# Reading a minibinder interface on a Streptomyces restriction endonuclease

The target is a Streptomyces restriction endonuclease, possibly a single domain of it.

Target sequence: MKATDPQGRRWVIQCKRRKDGWSGSAVGAPDLYVLNGTGRQVHNGDVLVMLTNGRFSQPAVEFASSQHLHLVDRHLLAQWASGSRPLWELLRAVPPPRKQSSLS

Starting binder, 63 residues: MSKEELEILEKVIEAFMDVFEDFSDKEKERIRYMAKIMLERLIIGEITFIDDDGKVYELRKVN

Structure prediction before any mutation:
Amino acid sequence: MKATDPQGRRWVIQCKRRKDGWSGSAVGAPDLYVLNGTGRQVHNGDVLVMLTNGRFSQPAVEFASSQHLHLVDRHLLAQWASGSRPLWELLRAVPPPRKQSSLS
Amino acid sequence: MSKEELEILEKVIEAFMDVFEDFSDKEKERIRYMAKIMLERLIIGEITFIDDDGKVYELRKVN
Repeated sequence: MKATDPQGRRWVIQCKRRKDGWSGSAVGAPDLYVLNGTGRQVHNGDVLVMLTNGRFSQPAVEFASSQHLHLVDRHLLAQWASGSRPLWELLRAVPPPRKQSSLS
Repeated sequence: MSKEELEILEKVIEAFMDVFEDFSDKEKERIRYMAKIMLERLIIGEITFIDDDGKVYELRKVN
């Protein structure tokens, strides 16, 4: 007996740990280049996620947006850890850039 | 779930918990529980997990 996601999506989830958390060096675009390439070509991933207990550089955020990679920084991990929202909801709810996004 | 699949799942959870090293013990406990539930549900398809060292784990639930 098998049970499948109705869409059958393949998830590729990669973690990048930062010793100093948010205060450490940002996860840069080169790490996302690697995830994007290997995640799609080697692992045939449909949903590509990079997780860190730190932050992402602006070039990394821009690249992820252009290639539809999901980024989870320390702030989003903390929201998940508090139990306020399930992770799949947080990934789907990442808003596009807007004038009033400062409320987050 | 087979013994091999359970062993891989536990290794993935331990590798995943490395990114929460600086979180409180209560946050870590909650995340470990939620991560297990999430990964078990996502295994219905296929999951590739890549840890901080670049080691690749393949999670696939088959009959």

The binder's first strand, residues 46 to 50, pairs through backbone hydrogen bonds with the target strand carrying Trp11, Ile13 and Cys15. Its two helices cover a largely hydrophobic patch that includes the target's Leu77, Trp80 and Ala81. Binder Glu21 and Asp22 form salt bridges with target Arg17 and Arg74, respectively.

All structures and binding outcomes here are computer predictions, not measurements. Each variant is built from, and compared with, the best design so far, called the reference. Replacements are always in the binder.

## 1. Position 35

With phenylalanine in place of Ala35, predicted target engagement is comparable to the reference. Alanine, in the second helix, only grazes target Trp80. The ring rests against it, and binder Arg30 gains contact with target Ser82, but neither brings a clear benefit.

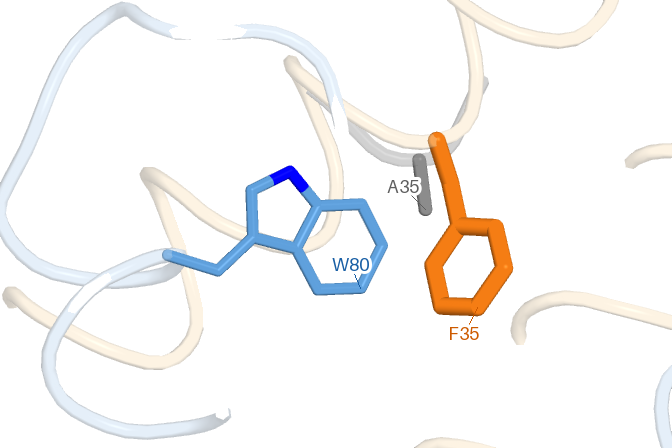
Phenylalanine in place of Ala35 near Trp80, with the old side chain gray, the new one orange and target residues blue. These views use one predicted model apiece and draw its polar contacts as dashes; the description keeps to bonds found in a majority of the models.

## 2. Position 23

Incorporating aspartate in place of Phe23 is predicted to reduce affinity. This loop phenylalanine lies against target Arg74, Leu77, Ala78 and Ala81. The variant cannot be placed reliably; a small, charged group probably suits this mostly nonpolar surface poorly.

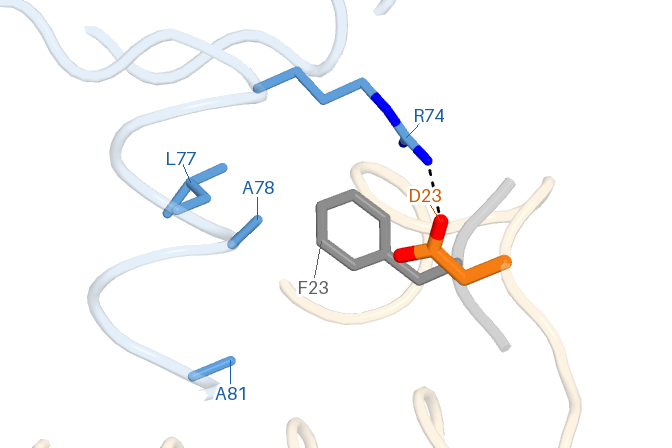
Aspartate in place of Phe23, with target Arg74, Leu77, Ala78 and Ala81.

## 3. Position 35

Valine in place of Ala35 is likely a wash for predicted binding. Like phenylalanine, it meets target Trp80 more fully than alanine does, while minor contacts shift elsewhere. Extra bulk here seems tolerated but unrewarded.

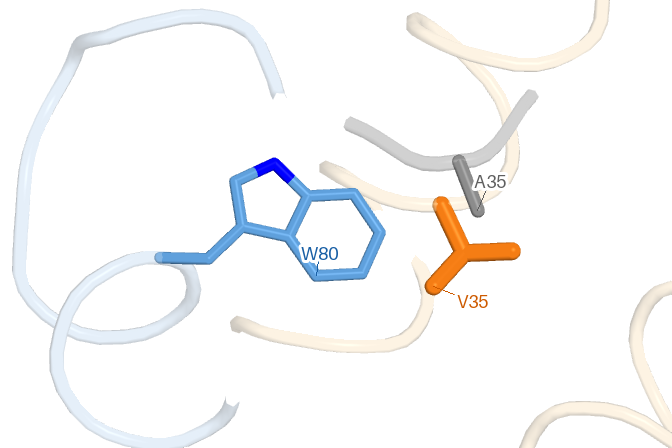
Valine in place of Ala35, beside target Trp80.

## 4. Position 48

Putting glutamate in place of Thr48 loosens the binder's modelled hold. Threonine pairs its backbone with target Trp11 and Ile13 and touches Val12 and His43. The variant's pose is uncertain, but a charge may be awkward to accommodate along the paired strands.

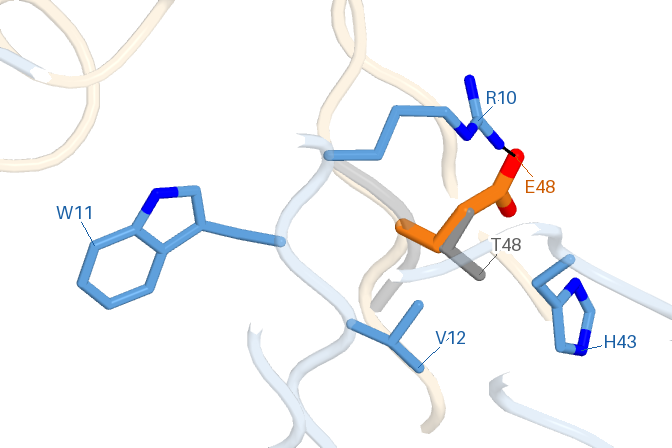
Glutamate in place of Thr48, with target Arg10, Trp11, Val12 and His43.

## 5. Positions 21 and 48

With arginine in place of Glu21 and asparagine in place of Thr48, predicted binding trails the reference. Asparagine keeps threonine's contacts, whereas arginine turns the salt bridge with target Arg17 into a meeting of positive charges. Repulsion is a plausible cause, though neither replacement is tested alone.

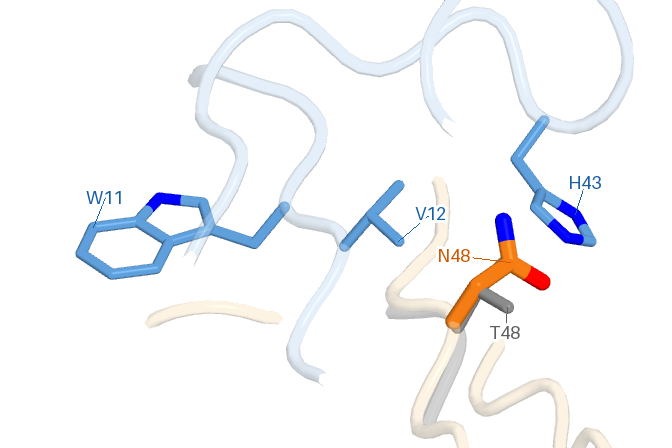
Asparagine in place of Thr48, with target Trp11, Val12 and His43.

## 6. Positions 21, 22 and 63

Given aspartate in place of Glu21, threonine in place of Asp22 and glutamate in place of Asn63, predicted affinity goes down. No dependable pose emerges. Asn63 has no steady contact to lose, and position 21 stays acidic, so losing the charge that pairs with target Arg74 is one possible explanation.

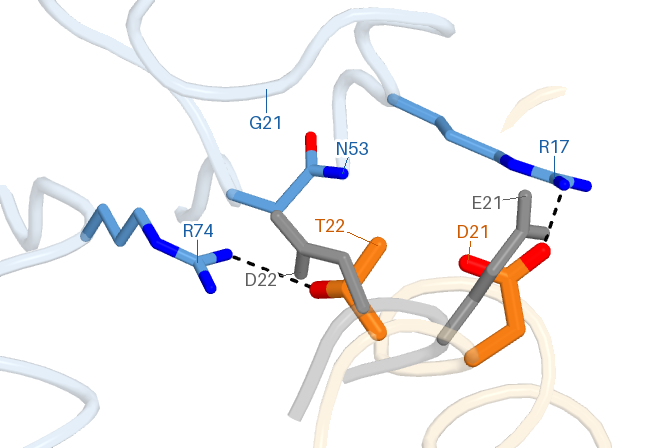
Aspartate in place of Glu21 and threonine in place of Asp22, with target Arg17, Gly21, Asn53 and Arg74.

## 7. Positions 23 and 50

With tyrosine in place of Phe23 and threonine in place of Ile50, predicted engagement falls far below the reference, and the binder's placement is unclear. Both add a hydroxyl to a nonpolar position, one facing target Leu77 and Ala78, the other Gln14. Either or both could be responsible.

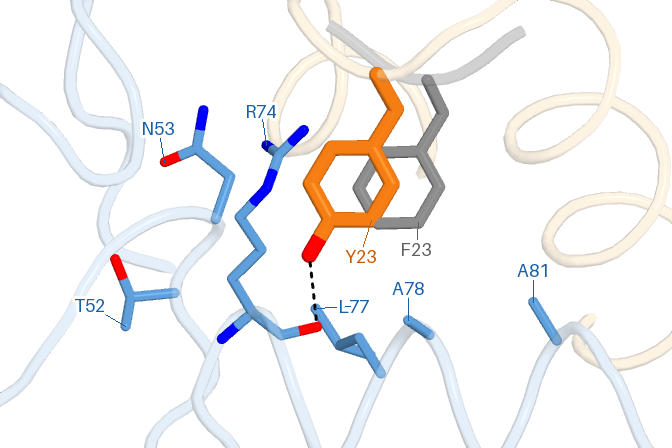
Tyrosine in place of Phe23, with target residues including Arg74, Leu77, Ala78 and Ala81.

## 8. Position 63

Incorporating alanine in place of Asn63 is expected to leave affinity about the same. Neither residue at this end of the binder makes lasting contact with the target.

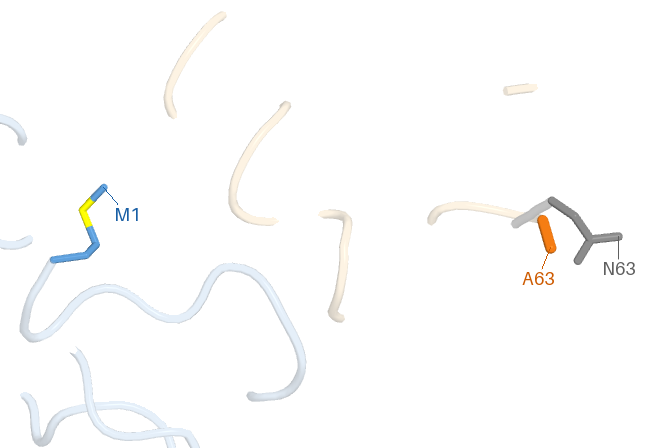
Alanine in place of Asn63, with target Met1.

## 9. Positions 20 and 27

Lysine in place of Phe20, with proline in place of Glu27, is a large predicted setback. Phe20 covers target Leu77 and Trp80, and Glu27 touches Ala81. The variant finds no convincing pose. Lysine would bring charge onto a hydrophobic patch, and proline may disturb the second helix; their effects cannot be separated.

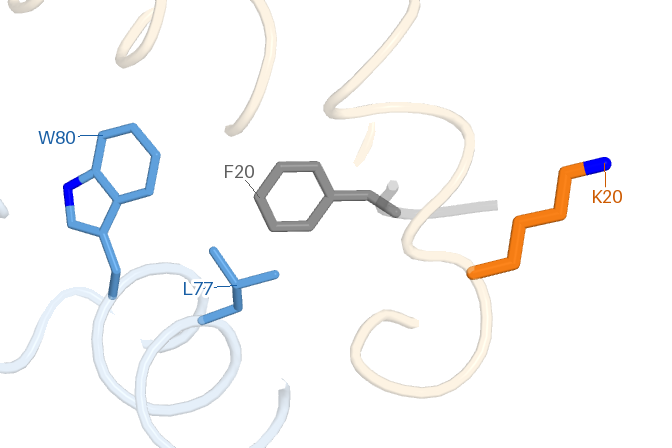
Lysine in place of Phe20, with the variant laid onto the earlier design's pose beside target Leu77 and Trp80.

## 10. Position 42

Putting glycine in place of Leu42 tightens the modelled hold. Leucine leans on target Trp11, whereas glycine merely brushes Thr4. However, binder Ile44 now reaches Trp11, and Glu46 gains a backbone hydrogen bond with target Arg9. Glycine's flexibility may let the loop settle and extend the strand pairing. This variant becomes the reference.

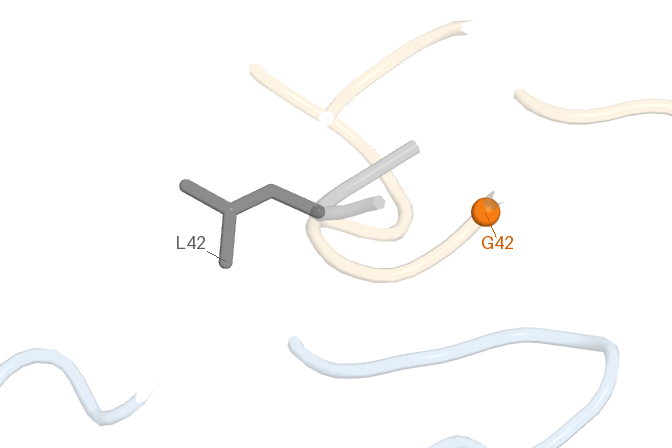
Glycine in place of Leu42, with the old binder laid onto the new pose and no target residue close enough to draw.

## 11. Positions 34, 43 and 47

With lysine in place of Met34, proline in place of Ile43 and leucine in place of Ile47, predicted binding surpasses the reference.

In that reference, Met34 no longer makes steady contact. Lysine lies along target Trp80 and hydrogen bonds to the backbone of Trp80, Gly83 and Arg85, an arrangement suited to the exposed carbonyls at a helix end. Proline meets target Trp88, which isoleucine scarcely reaches, and Val94. Leucine keeps the contact with target Ile13 and adds Trp11. Any of these may contribute, and all three carry forward.

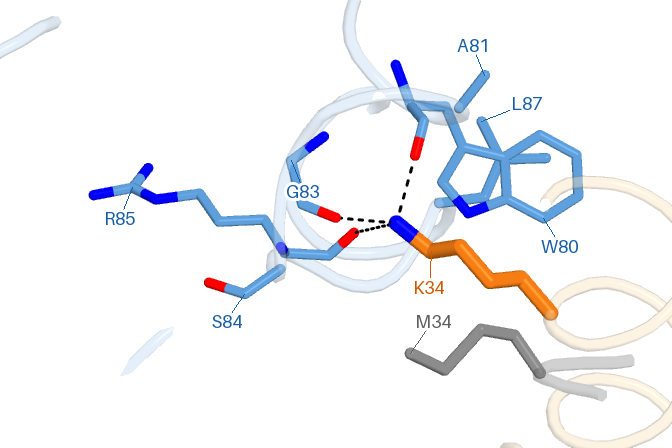
Lysine in place of Met34, with target residues including Trp80, Gly83 and Arg85.

## 12. Positions 23, 34 and 50

Given leucine in place of Phe23, phenylalanine in place of Lys34 and valine in place of Ile50, predicted affinity drops sharply. Leucine loses target Leu77 and Ala78 and only skims Arg74 and Ala81. Phenylalanine touches target Trp80 and Ser84 but cannot supply lysine's hydrogen bonds. Valine preserves isoleucine's contacts, making the first two replacements the likelier causes.

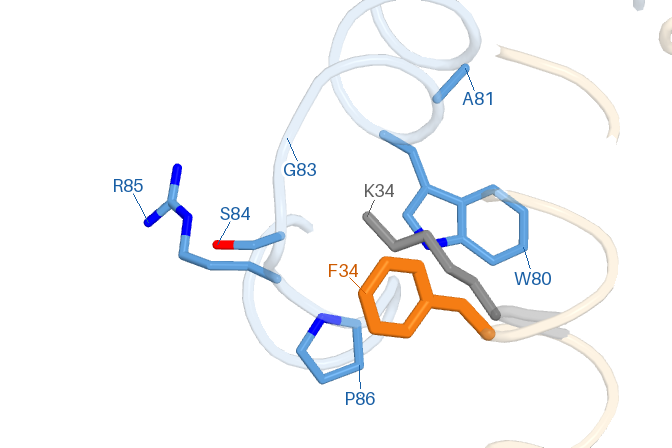
Phenylalanine in place of Lys34, with target residues including Trp80, Gly83, Ser84 and Arg85.

## 13. Positions 38, 48 and 52

With phenylalanine in place of Met38, isoleucine in place of Thr48 and asparagine in place of Asp52, predicted engagement is comparable to the reference. Phenylalanine gives up target Trp80, keeps Leu87 and Trp88, and adds Trp11 and Ile13. Isoleucine retains threonine's contacts. Asparagine keeps the hydrogen bond to target Arg17's backbone but loses Lys16. Gains and losses may cancel.

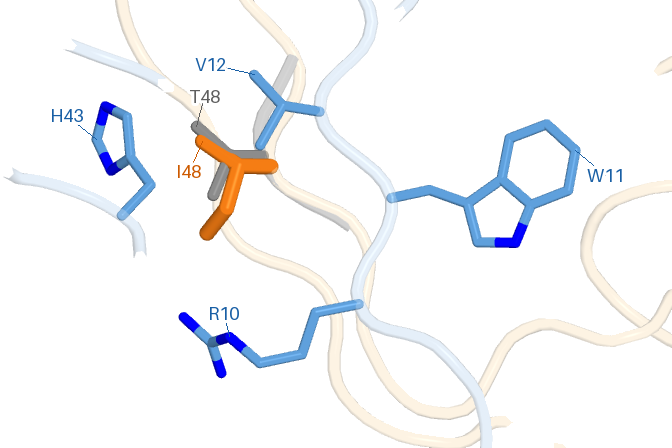
Isoleucine in place of Thr48, with target Arg10, Trp11, Val12 and His43.

## 14. Positions 31 and 38

Incorporating leucine in place of Ile31 and phenylalanine in place of Met38 is predicted to boost affinity. Leucine keeps the contacts with target Trp80 and Ala81. Phenylalanine again spans target Trp11, Ile13, Leu87 and Trp88, plausibly filling this hydrophobic site better than methionine, although binder Phe16 loses some contact. Neither replacement is isolated, and both enter the reference.

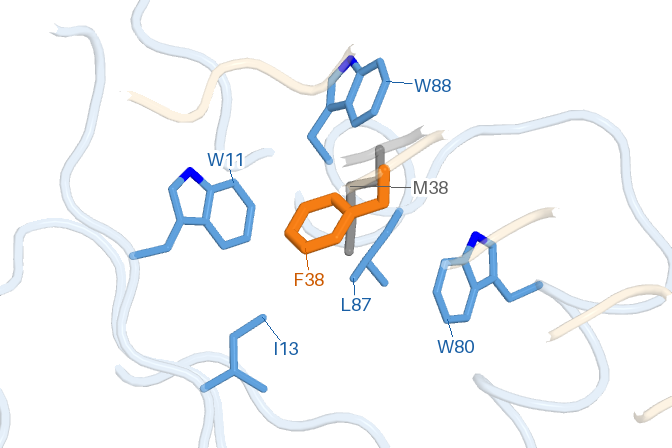
Phenylalanine in place of Met38, with target Trp11, Ile13, Trp80, Leu87 and Trp88.

## 15. Positions 49 and 52

Lysine in place of Phe49, with valine in place of Asp52, is a major setback for predicted binding. Phenylalanine covers target Ile13 and Cys15; lysine bonds to Ile13 through its backbone but lies against His43. Valine touches target Cys15 and loses aspartate's contacts with Lys16 and Arg17. Binder Glu46 also loses its bond to target Arg9, suggesting a disturbance along the strand.

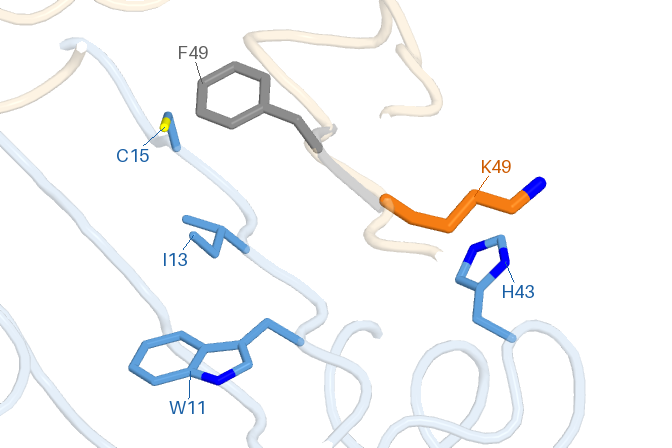
Lysine in place of Phe49, with target Trp11, Ile13, Cys15 and His43.

## 16. Position 21

Putting aspartate in place of Glu21 leaves the modelled hold neither tighter nor looser. The shorter acid still forms the salt bridge with target Arg17, suggesting that charge matters more than length here. The reference keeps glutamate.

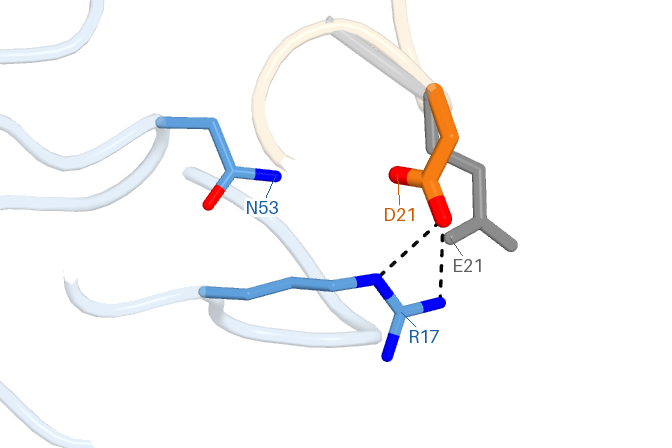
Aspartate in place of Glu21, with target Arg17 and Asn53.

## The resulting design

Variant 14 is the best overall, with a confidently modelled interface and far better predicted binding than the start. It carries the replacements Leu31, Lys34, Phe38, Gly42, Pro43 and Leu47.

Final sequence: MSKEELEILEKVIEAFMDVFEDFSDKEKERLRYKAKIFLERGPIGELTFIDDDGKVYELRKVN

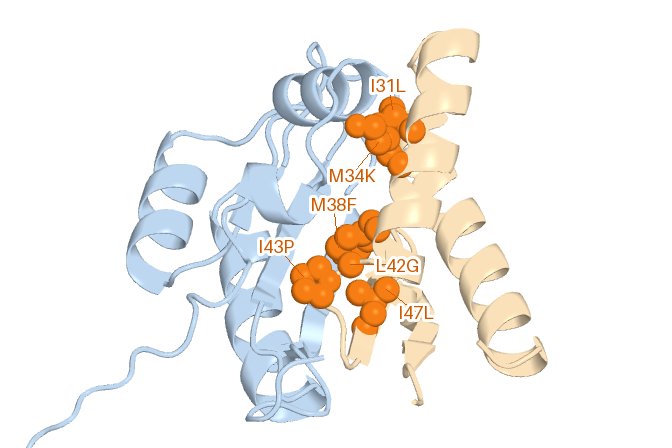
The final complex, with the target pale blue, the binder pale orange and side chains that differ from the start as orange spheres.

## What this target wants

The predictions favor a binder strand paired with the target from Arg9 to Cys15, preceded by glycine at binder position 42. They favor hydrophobic side chains on both nonpolar surfaces: binder Phe20, Phe23 and Leu31 against the target helix bearing Leu77 and Trp80, and binder Phe38, Pro43, Leu47 and Phe49 over target Trp11, Ile13, Cys15 and Trp88.

The preferred polar contacts are acids at binder positions 21 and 22 for target Arg17 and Arg74, Asp52 beside target Lys16 and Arg17, and Lys34 for the backbone around target Gly83. Many of these preferences are inferred from combined replacements.

The predictions disfavor aspartate at binder position 23 and glutamate at 48. Less certainly, they argue against other replacements of Phe23, lysine at 20 or 49, arginine at 21 and proline at 27. The replacements tried alone at 35 and 63 offer no predicted gain.